Side-chain swaps in a minibinder for a Lactococcus DUF1643 protein

The target is a DUF1643 domain-containing protein from Lactococcus. Its binding site runs along an exposed beta strand, flanked by loops and one face of a helix.

Target sequence: MSKIKYPSFVMRVISYHVFPVVFEENNCSFVRNKLDIYLDNKNSTKTMIIIMMNPSDADDKLSDLTTNRVLNYACGKYKKVIVFNVLPFYSSQSKKISKKLQNICPGTIEKFLDTNIACIEENIKLVDETTDIFLATGYPSSDIKEIQDMFENQLQELYKILINKDIQVFENTKGYISQKGTTYHPLYVKNGLLKESEKKLRFNNVIKLS

Starting minibinder, 72 residues: MEILKRDKDGYVTIKAPILDADGKPTDKTVIAKVPNLSSDDGEWKIKKAVARPKGDDGIALLKVEYENDFRN

Predicted complex (target, then binder):
């Protein structure tokens, strides 16, 4: 696991975690619903919301490669970046999510998923002209059907939340929509240099990308 | 939220209010042991902690905010 620092223009980070409250002594958190990142930008009051696939390593103290690519794009354009994910479970590789879930009862997993979507919805409801919404989820590389189904189900819930919102996406050499019908994840962008696509998405009803 | 004790294993025991259905604190609390994710040196970085009511499955969720301020 790499120890990656936040860029020097990051002033403050708040990481929002969820734990099951059971009468067990050892609560482990691998669930992050939200990451609030405040940038040193005196010329903008704008907020960037970005929705990706799942958290990899970033928390309040340390960053990761994906988050820093987003922050380098946001630098000079936004005063705040809010990071959400379709799945709230930490893993730098989507294959490892299944392993982390093996010892958690399905009801608790469902609560994690529901709480994550509710957190996104609460923030999206407050969006105004000062906030841009980026959708950059990619698609899980896992061959595990249960993980693919979980992601697709949660993605459909996310699309319902985004109905009638203007959605920005990053440009890729093959366009802005993948063969799987999802927008590209920041790690799939050439040379790590993110560029906003001139094309925007707008969901006018419940629309599946597939 | 109230920090009750600092455990030797890098965890903290906290007392957090339980919220009602409208998101308002009740007079009920939960006690939980959570990691101090933002500090290896033992400094407190937990900004806020609240719990949601138990559902029909008897599982409550604890929401914890960890904060780091790089300006200092």
């Amino acid at each position: 696991m790499s120890k990656i620092k936040y860029p020097s223009f990051v002033m403050r980070v708040i990481s929002y975690h969820v734990f099951p409250v059971v009468f067990e002594e050892n609560n482990c958190s691998f669930v992050r619903n939200k990451l609030d990142i405040y940038l040193d930008n005196k010329n903008s009051t704008k907020t960037m919301i970005i929705i990706m696939m799942n958290p990899s390593d970033a928390d309040d103290k340390l960053s990761d490669l994906t988050t820093n690519r987003v922050l380098n794009y946001a630098c000079g354009k936004y005063k705040k970046v809010i990071v959400f994910n379709v799945l709230p479970f930490y893993s730098s590789q989507s294959k490892k999510i299944s392993k982390k879930l093996q010892n958690i009862c399905p009801g608790t997993i469902e609560k994690f998923l529901d709480t994550n979507i509710a957190c996104i919805e609460e923030n999206i409801k407050l969006v105004d002209e000062t906030t841009d919404i980026f959708l950059a989820t990619g698609y899980p590389s896992s061959d595990i059907k249960e993980i693919q189904d979980m992601f697709e189900n949660q993605l459909q819930e996310l699309y319902k939340i985004l109905i009638n919102k203007d959605i920005q996406v990053f440009e890729n050499t093959k366009g802005y929509i993948s063969q799987k019908g999802t927008t590209y994840h920041p790690l799939y962008v050439k040379n790590g240099l993110l560029k906003e696509s001139e094309k925007k998405l707008r969901f006018n009803n419940v629309i599946k990308l597939s | 939220m109230e920090i009750l004790k600092r455990d030797k294993d890098g965890y903290v025991t906290i007392k957090a209010p339980i919220l009602d259905a409208d998101g308002k604190p009740t007079d009920k609390t939960v006690i939980a042991k959570v990691p101090n994710l933002s500090s290896d040196d033992g400094e407190w970085k937990i900004k806020k902690a609240v719990a949601r009511p138990k559902g029909d499955d008897g599982i409550a969720l604890l929401k914890v905010e960890y904060e780091n301020d790089f300006r200092n």

The binder's fifth strand pairs with the target strand through backbone hydrogen bonds. Binder V34, P35, L62, V64 and Y66 gather around target F19, while binder D40, D57 and E67 form salt bridges with target K61, K111 and R12, respectively. Nothing here is measured: the structures are predicted, and changes in binding reflect how the prediction model scores each variant's interface. Each design is built on and compared with the working design, the best so far, which at first is the starting sequence.

What does K54M do in the binder loop facing the target helix? Predicted binding is essentially unchanged. Methionine rests against target K111, which the lysine only grazed, but binder I59 loses its backbone hydrogen bond to K111. The gain and loss may cancel, and the swap is not kept.

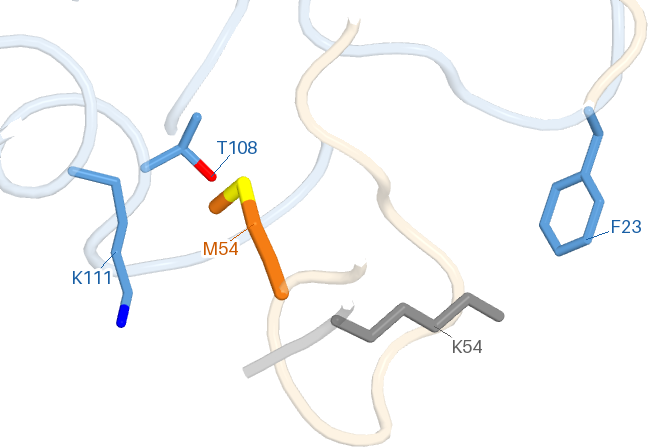
K54M near target F23, T108 and K111, with the old side chain gray, the new one orange and target residues blue. Throughout, dashed lines are the polar contacts of just the one model drawn; the text goes by what most predictions agree on, which may be fewer bonds.

How does the loop swap D40N fare? It is about level by the score, so aspartate stays. Neutral asparagine gives up the salt bridge to target K61 and only brushes target K3, suggesting that the bridge adds little here.

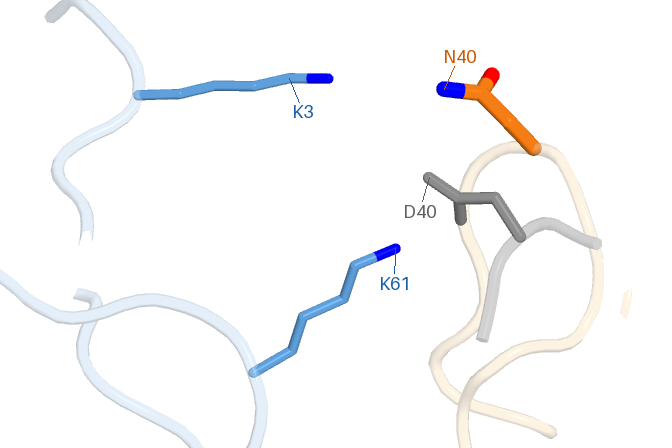
D40N with target K3 and K61.

What follows from S39A/K54F, both in loops? The predicted effect is neutral, and neither swap is retained. Phenylalanine lies against target T115, while position 39 trades a faint contact with target K61 for faint ones with K5 and Y6. The binder docks differently, so these shifts need not reflect local chemistry alone.

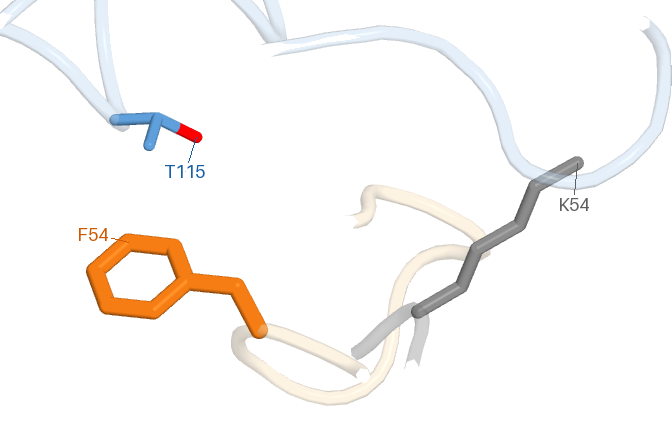
K54F beside target T115, with the old binder overlaid on the new pose.

How does A32L/S38F, in the third strand and the following loop, compare? Predicted binding is reduced, and the pair is dropped. Leucine reaches target V21, and phenylalanine covers target D59, D60 and K61, with a backbone hydrogen bond to K61. However, binder L37 leaves target H17 and binder I59 loses its hydrogen bond to target K111, so the added bulk may disturb the fit elsewhere.

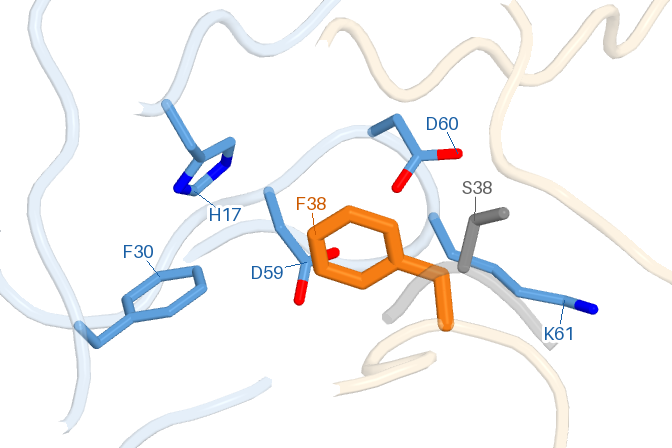
S38F among target H17, F30, D59, D60 and K61.

What happens with S38K/K63P? The pair is predicted to destabilize the complex and is set aside. Both positions only skim the target before and after, but binder L37 loses contact with target H17. Proline lacks a backbone NH and suits beta strands poorly, so it may distort the fifth strand, though this design does not separate the swaps.

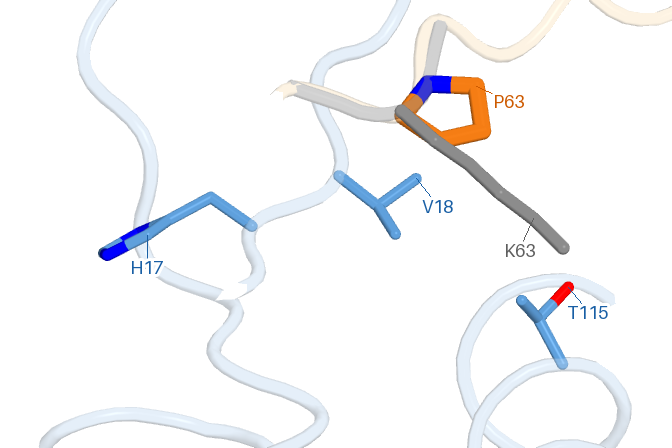
K63P near target H17, V18 and T115.

What is the effect of W44F/K63F? Predicted binding is improved, and this becomes the working design. Where lysine hardly reached the target, F63 settles against V18 and T115, between the target's strand and helix. Loop position 44 has no consistent target contact with either ring, and binder K54 replaces I59 in hydrogen bonding to target K111. Burial of nonpolar surface by F63 is a plausible cause, but W44F may contribute.

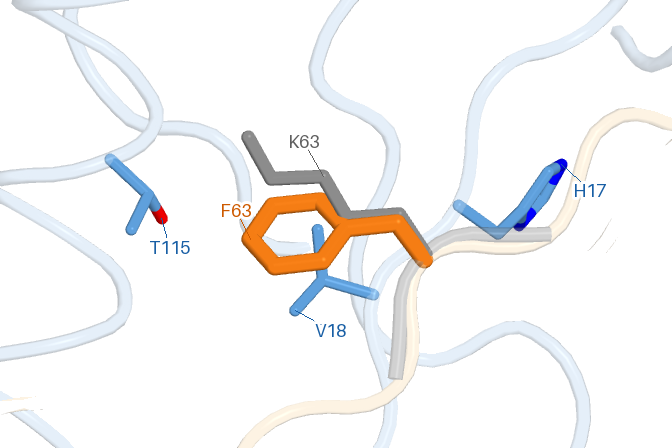
K63F with target H17, V18 and T115.

Where does the loop pair K54E/I59W stand? It roughly ties by the score and is not adopted. Tryptophan leans on target V22 and T108, where isoleucine made only slight contacts nearby. Glutamate stays against target K111, but the backbone hydrogen bond goes and no salt bridge forms despite the opposite charges.

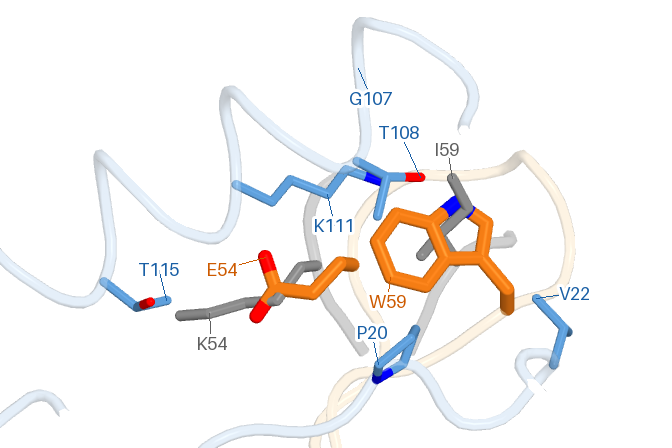
K54E/I59W amid target P20, V22, G107, T108, K111 and T115.

What does A32N do in the third strand? Predicted binding hardly moves, so alanine remains. Unlike alanine, asparagine touches target V21 and hydrogen bonds to the backbone of V22, while binder Y11 and K33 gain contacts around target N26 and N27. The contacts do not explain the lack of benefit.

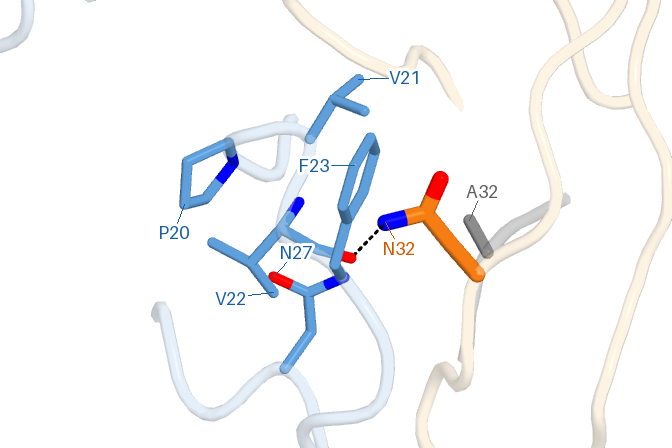
A32N near target P20, V21, V22, F23 and N27.

How does S38Q/N68Q turn out? The predicted effect is negligible, and the working design stands. Position 38 exchanges a hydrogen bond to target D60 for a backbone one to K61. In the fifth strand, Q68 keeps the pairing with target V13 and the contact with D60 but leaves K61, so the longer amide appears to do much the same job.

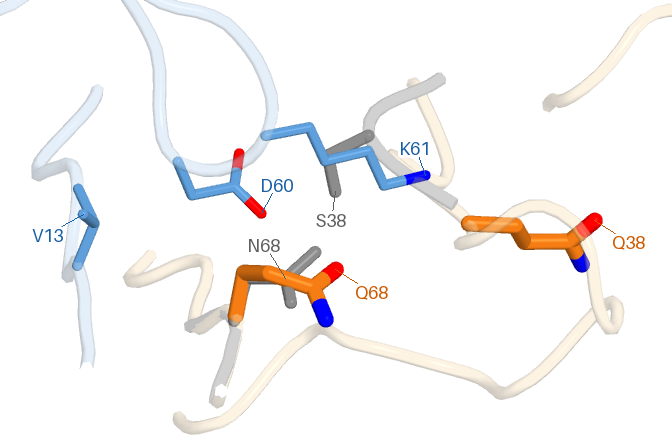
S38Q/N68Q with target V13, D60 and K61.

What comes of L62I in the fifth strand? It is comparable by the score and is not carried forward. Isoleucine preserves both the backbone pairing and the side-chain contact with target F19, as suits a similar hydrophobic residue. Elsewhere, binder K54 lets go of target K111, while binder Y11 and I59 meet target F23 and G107, respectively.

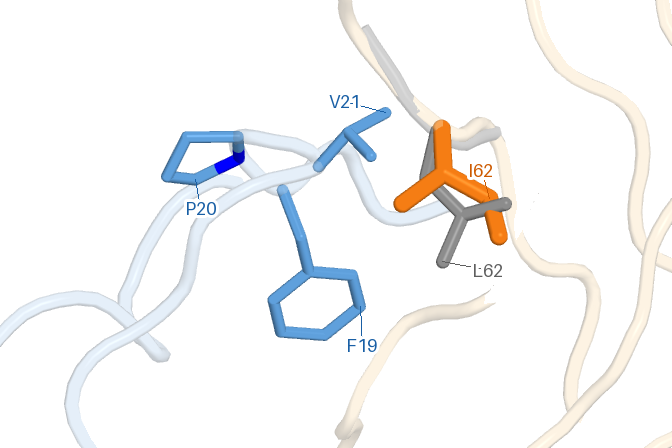
L62I beside target F19, P20 and V21.

How does D40N/A51T compare? It is inferior by the score and is discarded. Asparagine replaces the salt bridge to target K61 with a hydrogen bond, and binder K54 loses its backbone bond to target K111. Threonine in the fourth strand, like alanine, merely grazes target V21. Since D40N alone was neutral earlier, the cost may come from threonine, the combination or the changed background.

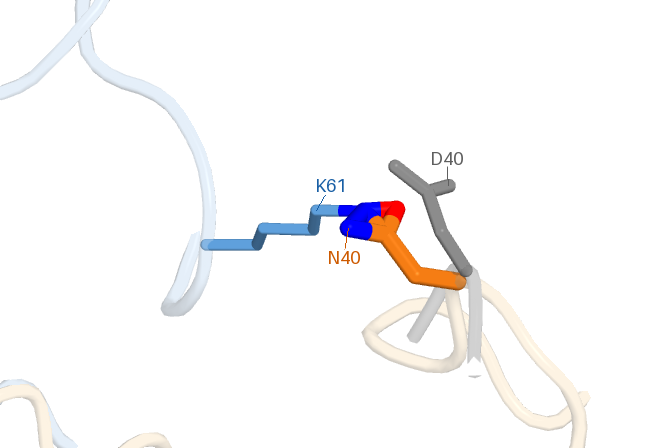
D40N next to target K61.

What does Y11T/S38K change? Predicted binding stays about the same, and neither swap is kept. Position 11, in the second strand, loses its faint contacts with target N26 and C28. Lysine gives up serine's hydrogen bond to target D60 without finding a lasting partner, so these interactions seem dispensable.

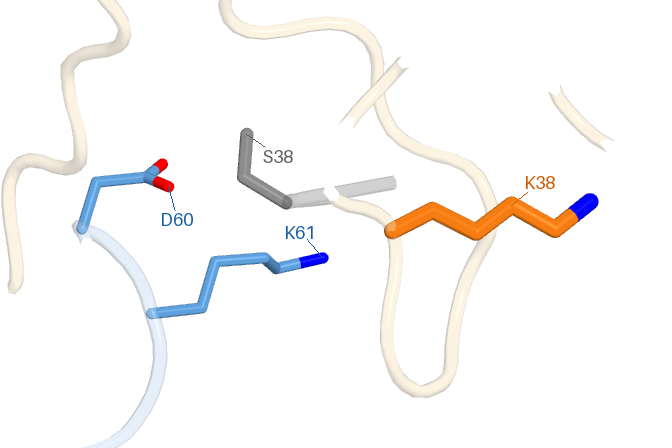
S38K with target D60 and K61.

What about S38K/N68Q? The pair is predicted to leave the complex about as stable, so the working design holds. K38 makes a backbone hydrogen bond to target K61 in place of serine's bond to D60. Q68 reproduces asparagine's contacts with target V13, D60 and K61, consistent with the amides being interchangeable here.

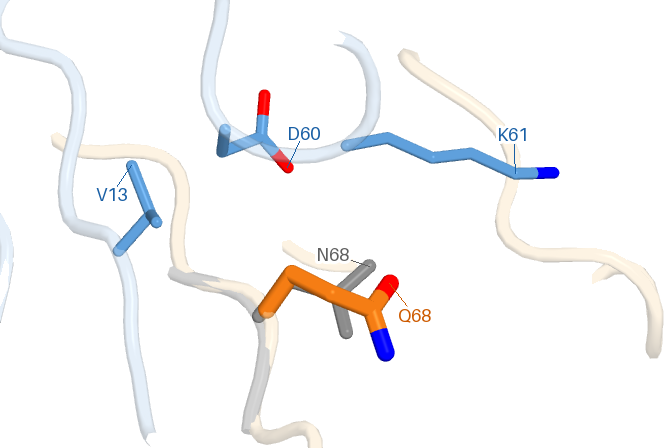
N68Q near target V13, D60 and K61.

How does F63L/E67Q, both in the fifth strand, fare? The predicted effect is neutral, and the pair is left behind. Leucine holds target V18 but not T115. Glutamine still lies along target R12 and I14 without the salt bridge, and binder D69 now pairs with R12. That neighboring acid may compensate, and a smaller hydrophobic residue may suffice at 63.

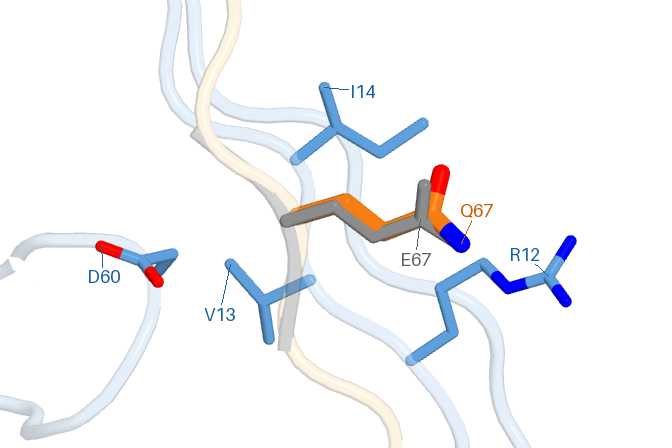
E67Q with target R12, V13, I14 and D60.

What results from Y66W/E67I in the same strand? Predicted binding is sharply reduced, and the design is rejected. Tryptophan retains tyrosine's pairing with target S15 and its contacts with H17, F19 and D60. Isoleucine stays against target R12 and I14, with the salt bridge again passing to binder D69. Binder N68 and R71 lose touch with target K61 and M11, respectively. Bulkier or branched side chains may strain this stretch, but the contacts do not account for so large a drop.

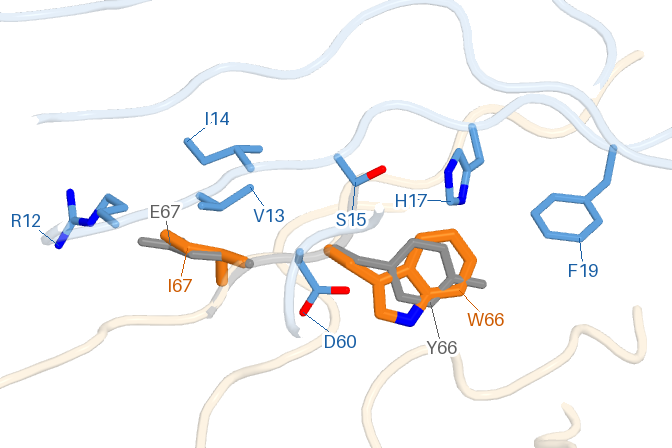
Y66W/E67I among target R12, V13, I14, S15, H17, F19 and D60.

What does N68L do at the end of that strand? It is predicted to stabilize the complex and joins the working design. Leucine keeps the backbone bond to target V13 but contacts Y6 instead of D60 and K61. Binder D40 and D41 now meet target K5, while the D40 salt bridge and the links from binder S38 and Y66 to target D60 disappear. Because designs with glutamine here brought no gain, a nonpolar side chain against the Y6 ring is the likely advantage.

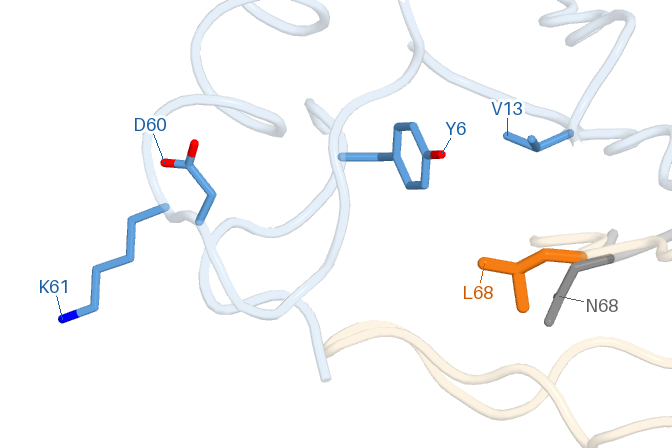
N68L with target Y6, V13, D60 and K61.

Where does A60L/F70L, at opposite ends of the fifth strand, stand? It is superior by the score, and both swaps are carried forward. L60 still touches target V21 but loses alanine's backbone bond to it. L70 keeps phenylalanine's contacts with target Y6, V10 and M11, including the backbone bond to M11. Binder K54 gains contact with target D114, and binder I59 rests against target K111 instead of hydrogen bonding to it. The leucines may fit more snugly, but neither can be credited alone.

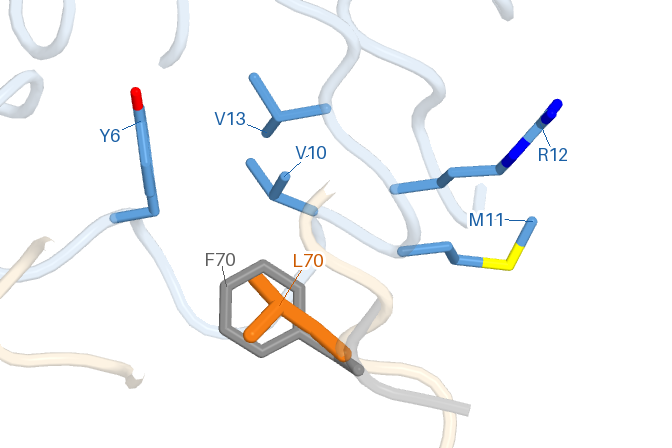
F70L among target Y6, V10, M11, R12 and V13.

What does S38K do by itself? Predicted binding is effectively unchanged, and serine stays. Serine only brushes target K61, and lysine makes no persistent contact. Although the background differs, this tolerance suggests that proline was the liability in S38K/K63P.

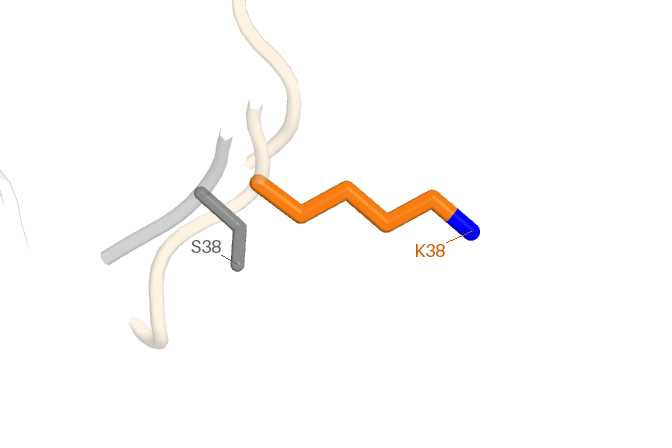
S38K, with no target residue near enough to be drawn.

The best design overall carries W44F/A60L/K63F/N68L/F70L. Its predicted binding is greatly improved over the start, and its interface is modelled with confidence.

Final sequence: MEILKRDKDGYVTIKAPILDADGKPTDKTVIAKVPNLSSDDGEFKIKKAVARPKGDDGILLLFVEYELDLRN

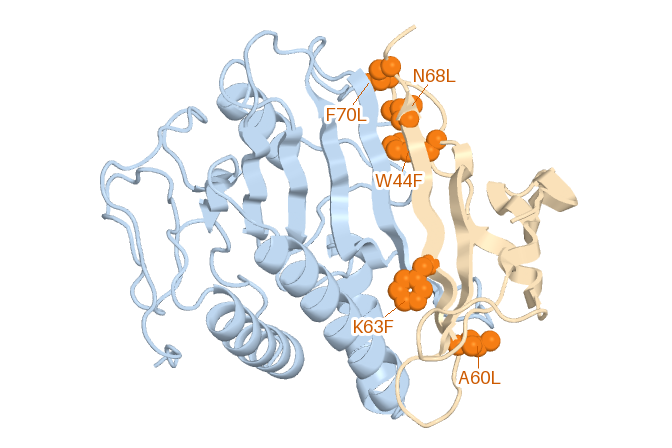
The whole final complex, with the target pale blue, the binder pale orange and side chains that differ from the start as orange spheres.

For this target, the predictions favor a binder that extends the beta sheet, with the backbones of binder positions 62, 64, 66, 68 and 70 bonded to target F19, H17, S15, V13 and M11, respectively. Mostly nonpolar side chains cover that seam. Binder V34, P35, V64, Y66 and leucine or isoleucine at 62 surround target F19, while binder L61 and a hydrophobic residue at 63 cover target V18 beside the helix.

The clearest single preference is leucine at binder position 68, against target Y6. The leucines at 60 and 70 are favored as a pair, as are the phenylalanines at 44 and 63, with F44 touching target V13 in the final complex. Binder D57 and E67 keep acidic groups opposite target K111 and R12, although the bridge to R12 can also come from binder D69.

The predictions argue against proline in the pairing strand, against the combinations A32L/S38F and D40N/A51T, and most strongly against Y66W/E67I. Extra peripheral contacts from swaps at binder positions 32, 38, 54 and 59 bring no predicted gain. What they favor is a regular paired strand with well-fitted hydrophobic side chains along it.